# Shaping an antibody Fv against ribosomal protein S10

The target, ribosomal protein S10 from Eustigmatales (possibly one domain of it): MTKKMYMRCQTHSKKNISKLYFLLKELTKKYNFVFYCVCLPKKIKKYTVLKSPNGDKKSKDQFEIRLYNFLIILLYNSNLLNNILKNILYFFKPNILVKISHTIK

The starting antibody Fv: VH: EVQLQQSGPELVKPGASVKVSCKASGYTFTDYNMYWVKQNHGESLEWIAYIFPVLDITFYNQKFQGKATVTLDKSSSTAFMHLNSLTSEDSAVYYCARPDEEHVFWGQGTLVTVSA VL: QAVVTQESALTTSPGETVTLTCRSSTGAAALPGRVNWVQEKPDHLFSGLIGVGNKRFPGVPARFSGSLTGDKAVLTITGAQTEDEAIYFCALLDPDYTVFGGGTKLTVL

Folding the sequences together gives this model.
């Protein structure tokens, strides 16, 4: 019975998405599943950080953080894959926010 | 009971190599990730390598690329870290660790001393 | 390559509230989801304290909390206890690798 999983990923780093993609590709060589990655509209968030110790606002820096959004769709047959994915995603958890659903909303 | 048992201390000469082991017990070795960490003189920690035993894949910190090589023996639930071309800067305590969402388990550490 | 900076040592008393800070050279330590906190007790006993989203690991006492303030990540111990005497590391999660700070030695007298 083919199951479907939707992984909505948000991250500030394209490099970590590339690492996740690489691990998923390698995993397809060992387990029977396929996946697709879909880019979603990104979000840009701006942050202001004061560089001066005295808090002088004219000595501030502004950071622009791009929040990349991706949808990964997995088609799989084995519940064993769920545990493996959980542990792989843990490596990325500090850098990639992943929301998992089994239905498209 | 999860345990990470590391090999004993090593005293080696500059230019030599060393192999540190981390034997895991109390869980299925391939179900969890591991990493190696260096602690300089009880001070800062540096991440060396992050290991995915299920795939036999290791990601290395760029600083340790070429210095450290990780291998696995799944039959003995053991990870190995080989450090080559040792210098005094490599003298440190090396830890293996197994994180999950509930706990972070650490090995007891392996002291490596590089002395002329 | 980020440099992560922590106080080298702090002293507090039982019952006092103490704050430990973590800054990075890139400012990334002040961003959501970037810093984890780890405790090292004597004999190299490492324990995770605060993870992604400033979430305490299971079994970590409620007196430990993580927050973001200005350009820093902050670990707060509300009502410090003598067993909290330890070294506290922040780990900055970088896109390519994790960077640890130098650690803060907390003394509770």

The site spans helical residues from Lys15 to Lys30 and Ile84 to Phe92, plus nearby loops. Heavy- and light-chain residues carry H: and L:, target residues have no prefix, and numbering is sequential along each chain. All structures and binding effects here are computed, not measured. Each design modifies the best so far, called the reference.

## The heavy chain and the helical face

Does a design with H:p.Tyr50Thr, H:p.Ile57Phe and L:p.Arg34Tyr bind about as well as the reference? No, it is predicted to bind worse. In the reference, H:Tyr50 rests against Phe91, H:Ile57 meets Phe22, Leu23 and Glu26, and L:Arg34 grazes His12 and Asn95. The variant cannot be placed reliably, so its contacts are unknown.

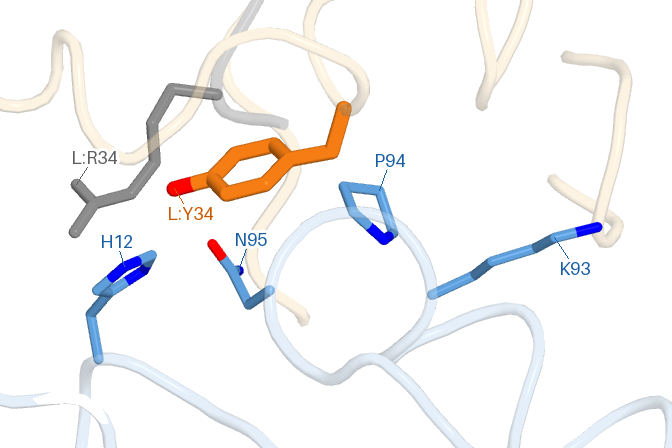
L:p.Arg34Tyr, overlaid on the reference pose near His12, Lys93, Pro94 and Asn95, with the old side chain gray, the new orange and target residues blue. Dashes in these pictures mark polar contacts in a single prediction; a bond that most other predictions lack is treated as absent in the text.

Would you keep or drop H:p.Asp31Ser, H:p.Tyr50Ser and L:p.Gly27Ser? Drop them; modelled binding suffers. H:Asp31 bonds to Asn87 through its backbone, and L:Gly27 has no lasting contact. Losing the H:Tyr50 ring beside Phe91 is a plausible cost, though the new pose is too uncertain to tell.

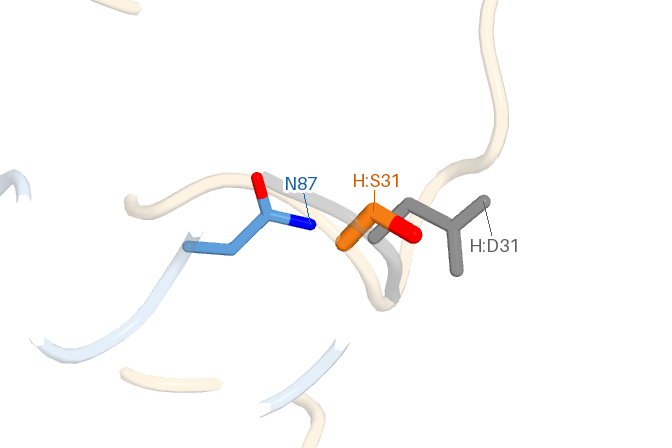
H:p.Asp31Ser beside Asn87.

Would H:p.Asp31Glu, H:p.Phe52Arg and L:p.Gly33His boost affinity? No, predicted affinity falls, with no dependable pose. L:Gly33 only brushes Pro94, but H:Phe52 sits against Leu23, Ile88 and Phe91, a greasy patch that probably suits charged arginine poorly.

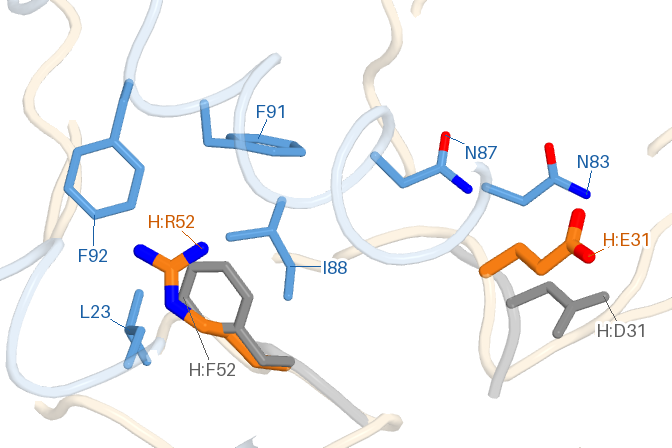
H:p.Phe52Arg and H:p.Asp31Glu with Leu23, Asn87, Ile88 and Phe91.

What do H:p.Asn33Gln, H:p.Tyr50Lys and H:p.Ile57Val do to target engagement? They are expected to weaken it, and the pose is unresolved. The changes lengthen an amide that bonds to the Asn87 backbone, replace the ring beside Phe91 with a charge, and trim a nonpolar contact. Any could be responsible.

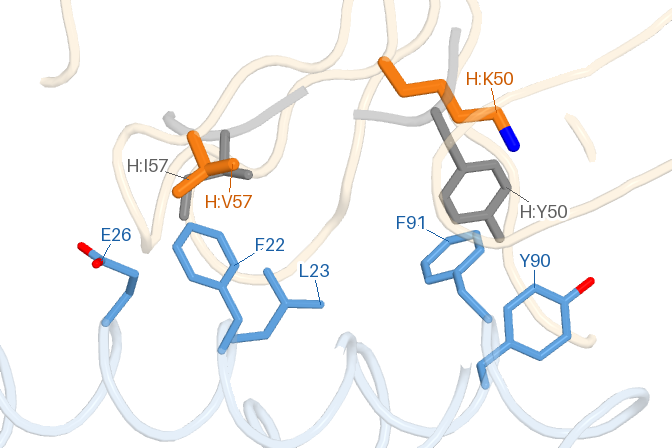
H:p.Ile57Val and H:p.Tyr50Lys near Phe22, Leu23, Glu26 and Phe91.

Does a design with H:p.Val54Leu, H:p.Phe59Arg and L:p.Asp94Gly bind more tightly or more loosely? More loosely, by prediction, and without a trustworthy pose. In the reference, H:Val54 nestles against Tyr31 and Ile84, and L:Asp94 makes only glancing contacts. H:Phe59 covers Lys19, Phe22, Leu23 and Phe91, where arginine might disrupt packing and repel the lysine.

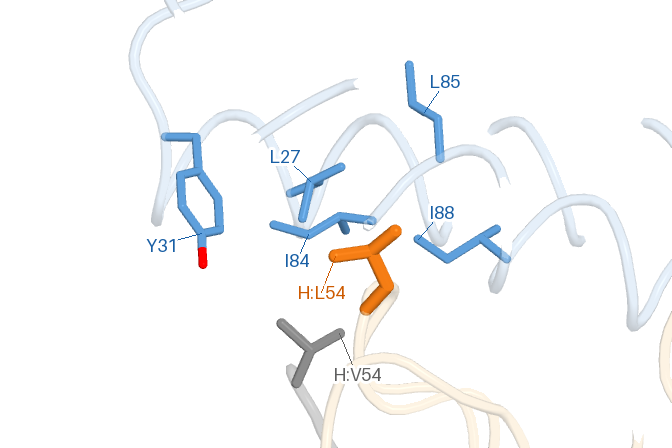
H:p.Val54Leu, overlaid on the reference pose near Leu27, Tyr31, Ile84 and Ile88.

## CDR-H3 and Tyr90

Is H:p.Pro99Asp likely to strengthen binding? Yes, the prediction improves, and this becomes the reference. Aspartate lies against Tyr90 as proline does, while H:Asp100 loses its backbone hydrogen bond to that tyrosine. These contacts do not explain the gain.

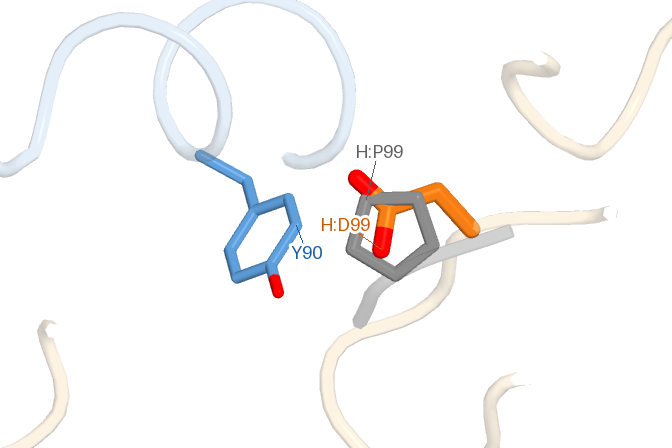
H:p.Pro99Asp beside Tyr90.

Is it true that H:p.Asp99Trp leaves binding about equal? No, computed binding is worse. Despite its large ring, tryptophan only skims Tyr90, which aspartate contacts closely. The space may not accommodate such bulk.

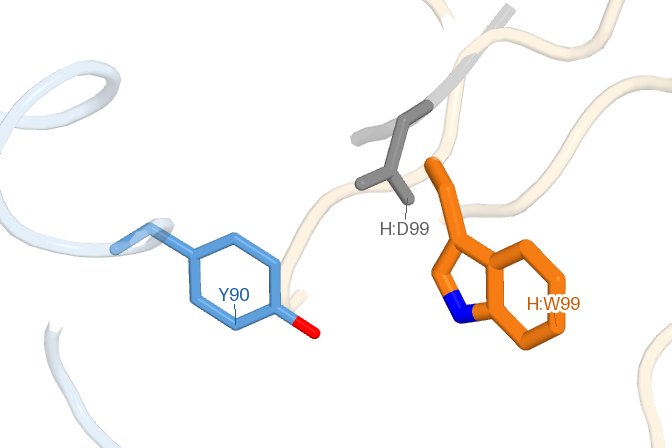
H:p.Asp99Trp beside Tyr90.

## CDR-L3 and the surrounding loops

Would you keep H:p.Leu55Val, L:p.Asp94Asn and L:p.Pro95Ser? Keep them; predicted binding improves greatly, giving a new reference. L:Pro95 lies against Phe91 and Asn95, but has neither a hydroxyl nor a backbone NH to donate. Serine hydrogen-bonds to Asn16 and Asn95, bonds through its backbone to Lys19 and the Phe91 backbone, and touches Phe91 and Phe92.

L:Asn94 adds a bond to Asn95, and L:Asp96 trades its Lys15 salt bridge for a bond to Asn16. H:Val55 retains Glu26 and Leu27 but releases Leu23. The polar network is a likely explanation, although no change is isolated.

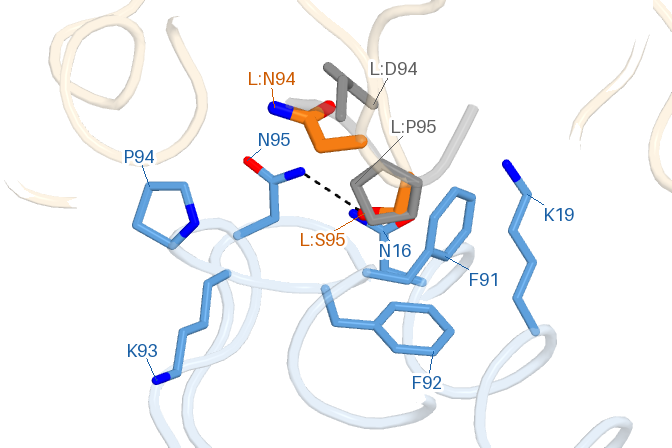
L:p.Pro95Ser and L:p.Asp94Asn among Asn16, Lys19, Phe91, Phe92 and Asn95.

Would H:p.Tyr32Leu raise affinity? No, modelled affinity drops. Tyrosine's faint contact with Asn87 disappears. Farther off, L:Ser95 loses its backbone bond to Phe91 and L:Asp96 leaves Asn95, though it gains a Lys19 salt bridge. The ring may support the binding geometry indirectly.

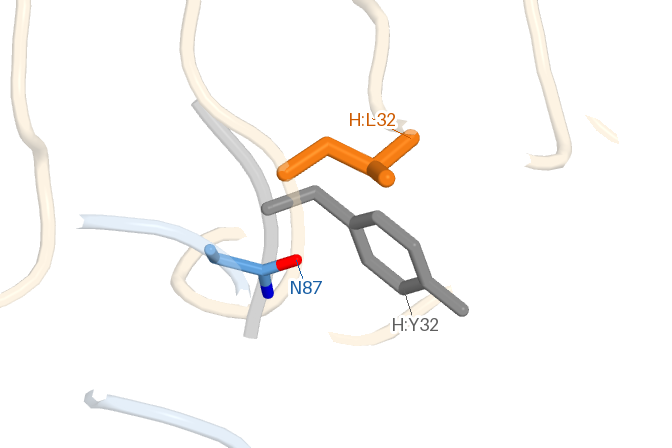
H:p.Tyr32Leu near Asn87.

What follows from L:p.Arg34Leu, L:p.Asn94Leu and L:p.Ser95Gly? Much weaker predicted engagement, with no reliable pose. In the reference, L:Arg34 hydrogen-bonds to Tyr90 and lies along Tyr90, Lys93 and Pro94, while the other two bond to Asn95. Leucine and glycine offer no side-chain hydrogen bonds, which probably accounts for the loss.

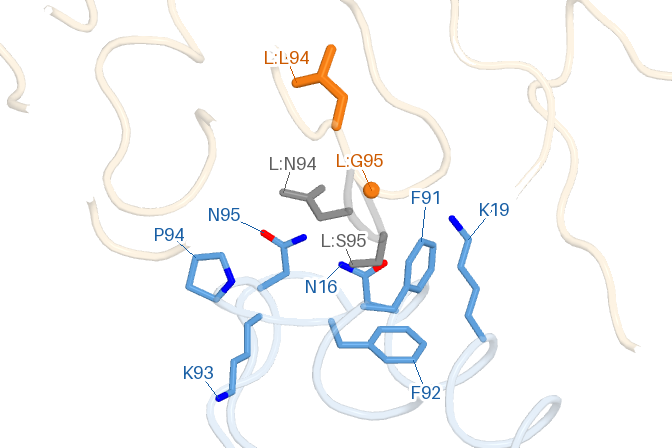
L:p.Ser95Gly and L:p.Asn94Leu, overlaid on the reference pose near Asn16, Phe91 and Asn95.

Do H:p.Val55Leu, H:p.Asp99Ser and L:p.Ala30Leu tighten or loosen binding? They are predicted to loosen it. H:Leu55 regains Leu23, and L:Leu30, like alanine, makes no stable contact. H:Asp99 both touches and hydrogen-bonds to Tyr90 in this reference, whereas serine scarcely reaches it. That may contribute, but the changes cannot be separated.

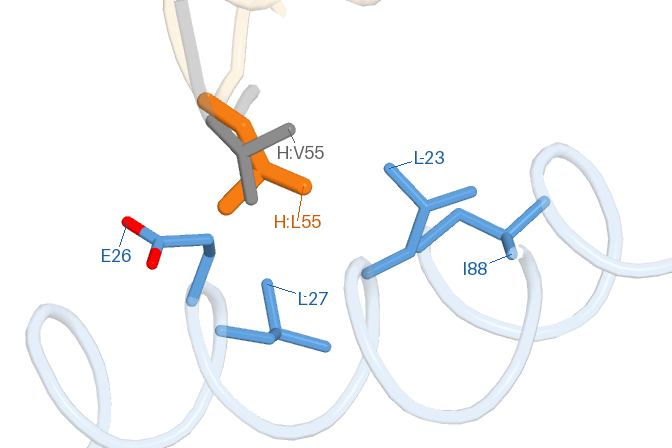
H:p.Val55Leu with Leu23, Glu26 and Leu27.

Are H:p.Val55Leu, L:p.Leu93Phe and L:p.Asn94Glu likely to strengthen binding? No, they are expected to weaken it. H:Leu55 reaches Leu23, L:Phe93 gains Pro94, and L:Glu94 bonds to Asn95 through its backbone. However, L:Ser95 loses its backbone bonds to Lys19 and Phe91, and now holds Asn16 by backbone instead of side chain. Added packing apparently fails to offset the disturbed network.

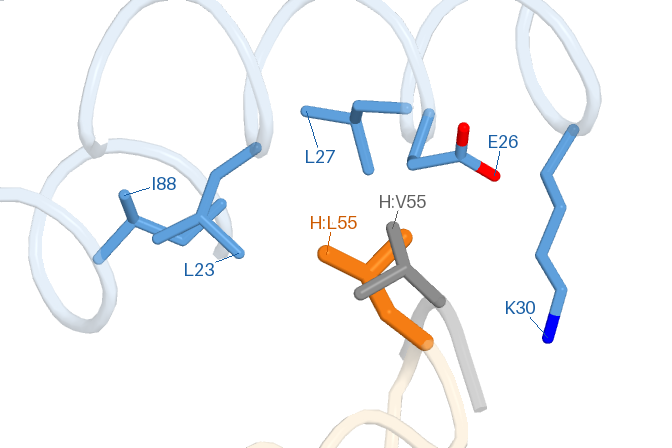
H:p.Val55Leu with Leu23, Glu26, Leu27 and Lys30.

## CDR-L1 and the contacts around Phe91

Do H:p.Asp31Asn, L:p.Pro32Lys and L:p.Gly33Tyr leave binding about equal? No, computed binding is better, and this becomes the reference. H:Asn31 preserves the backbone bond to Asn87. L:Lys32 newly brushes Pro94 and Asn95, and L:Tyr33 grazes Pro94 as glycine does.

The gain may be indirect: L:Arg34 leaves Pro94 to contact Phe91 and bond to its backbone, and H:Glu102 forms a salt bridge with Lys86. These appear to outweigh the lost bond between L:Asn94 and Asn95.

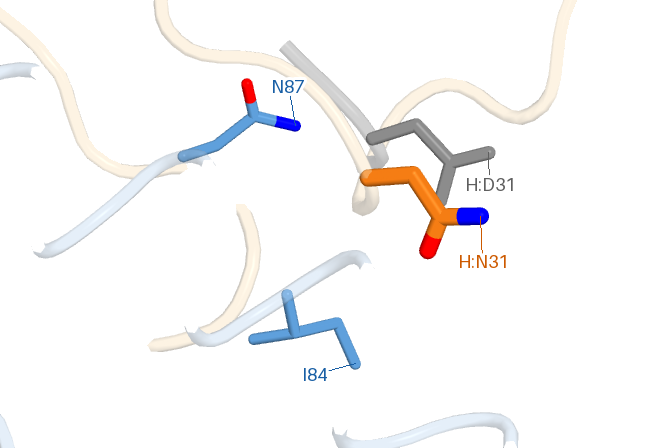
H:p.Asp31Asn near Ile84 and Asn87.

Would you keep or drop H:p.Val55Leu, L:p.Lys32Pro and L:p.Ser95Pro? Drop them; predicted binding suffers greatly. H:Leu55 recovers Leu23, while L:Pro32 loses touch with the target. L:Pro95 still lies against Phe91 and Phe92 but forfeits the hydrogen bonds to Asn16, Lys19 and Asn95. L:Arg34 also loses bonds to Tyr90, Phe91 and Lys93. Packing seems a poor substitute for these polar links.

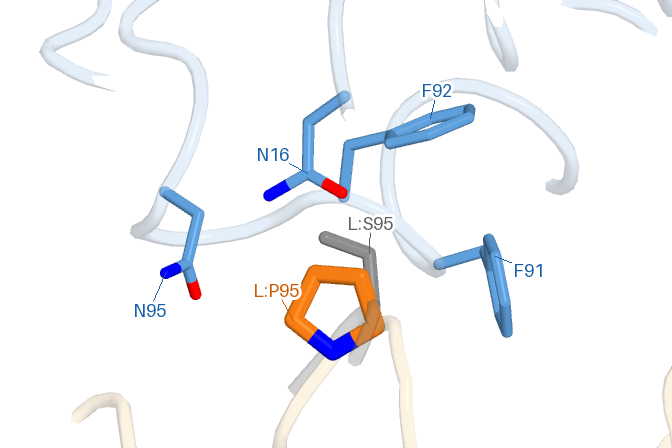
L:p.Ser95Pro among Asn16, Phe91, Phe92 and Asn95.

Would H:p.Phe52Thr, H:p.Asp100Tyr and L:p.Asn36Tyr boost affinity? No, predicted affinity goes down. Threonine retains only a trace of contact with Leu23, giving up Ile88 and Phe91. H:Tyr100 settles against Asn87, but L:Tyr36 loses asparagine's slight touch on Tyr90, and the Lys86 salt bridge disappears. Uncovering the hydrophobic patch is a likely cost.

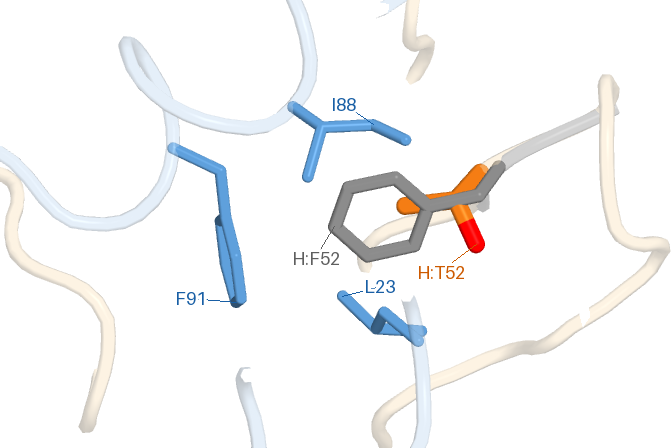
H:p.Phe52Thr facing Leu23, Ile88 and Phe91.

What do H:p.Asp99Gly, L:p.Leu93Ala and L:p.Asn94Ser mean for engagement? Essentially no predicted difference, so the reference stays. H:Asp99 and L:Leu93 make only marginal contacts in this reference, which may explain why shrinking them is tolerated. L:Ser94 meets Asn95 more lightly than asparagine, L:Arg34 loses a Tyr90 bond, and H:Asn31 gains a backbone bond to Asn83.

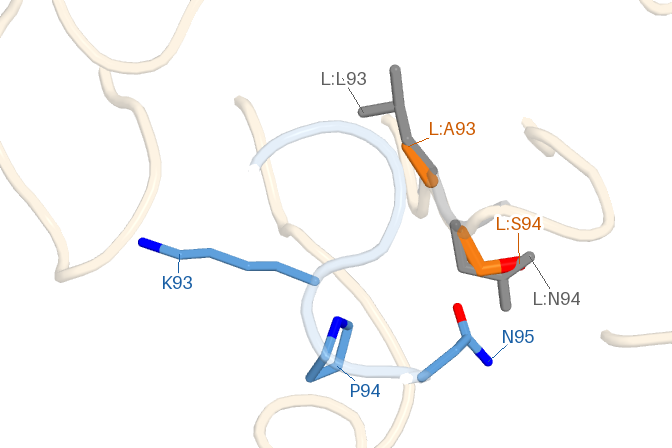
L:p.Asn94Ser and L:p.Leu93Ala near Lys93, Pro94 and Asn95.

## The whole interface

The best design carries H:p.Asp31Asn, H:p.Leu55Val, H:p.Pro99Asp, L:p.Pro32Lys, L:p.Gly33Tyr, L:p.Asp94Asn and L:p.Pro95Ser. It is predicted to bind far better than the start, with a confidently modelled interface.

Its sequence: VH: EVQLQQSGPELVKPGASVKVSCKASGYTFTNYNMYWVKQNHGESLEWIAYIFPVVDITFYNQKFQGKATVTLDKSSSTAFMHLNSLTSEDSAVYYCARDDEEHVFWGQGTLVTVSA VL: QAVVTQESALTTSPGETVTLTCRSSTGAAALKYRVNWVQEKPDHLFSGLIGVGNKRFPGVPARFSGSLTGDKAVLTITGAQTEDEAIYFCALLNSDYTVFGGGTKLTVL

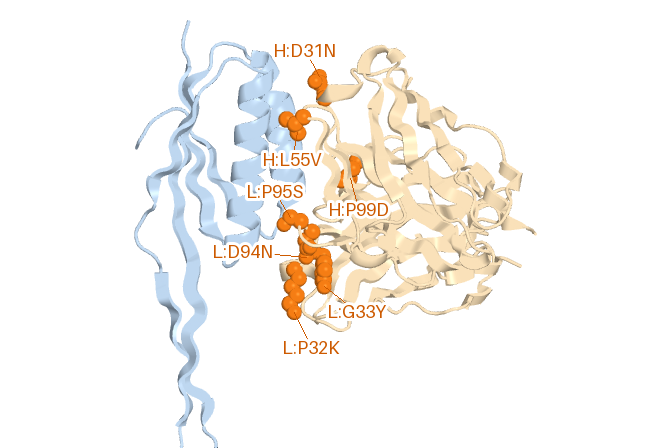
The final complex, with the target pale blue, the binder pale orange and changed side chains as orange spheres.

## What this target wants

The predictions favor nonpolar cover for the helical face: aromatic rings at H:50, H:52 and H:59 around Phe91, and aliphatic side chains at H:54, H:55 and H:57 along the patch including Leu23 and Leu27. Valine is favored over leucine at H:55, though that change never appears alone.

Beside this patch, they favor hydrogen bonding. L:Ser95 and L:Asp96 engage Asn16 and Asn95, L:Arg34 grips Tyr90 and the adjoining backbone, and H:Asn31 and H:Asn33 hold Asn87. Glutamates at H:101 and H:102 pair with Lys93 and Lys86.

They disfavor tryptophan at H:99 and leucine at H:32. On evidence from combined changes, they also argue against charged or small polar replacements for the aromatic core, proline at L:95, and stripping the polar side chains from L:34, L:94 and L:95 together.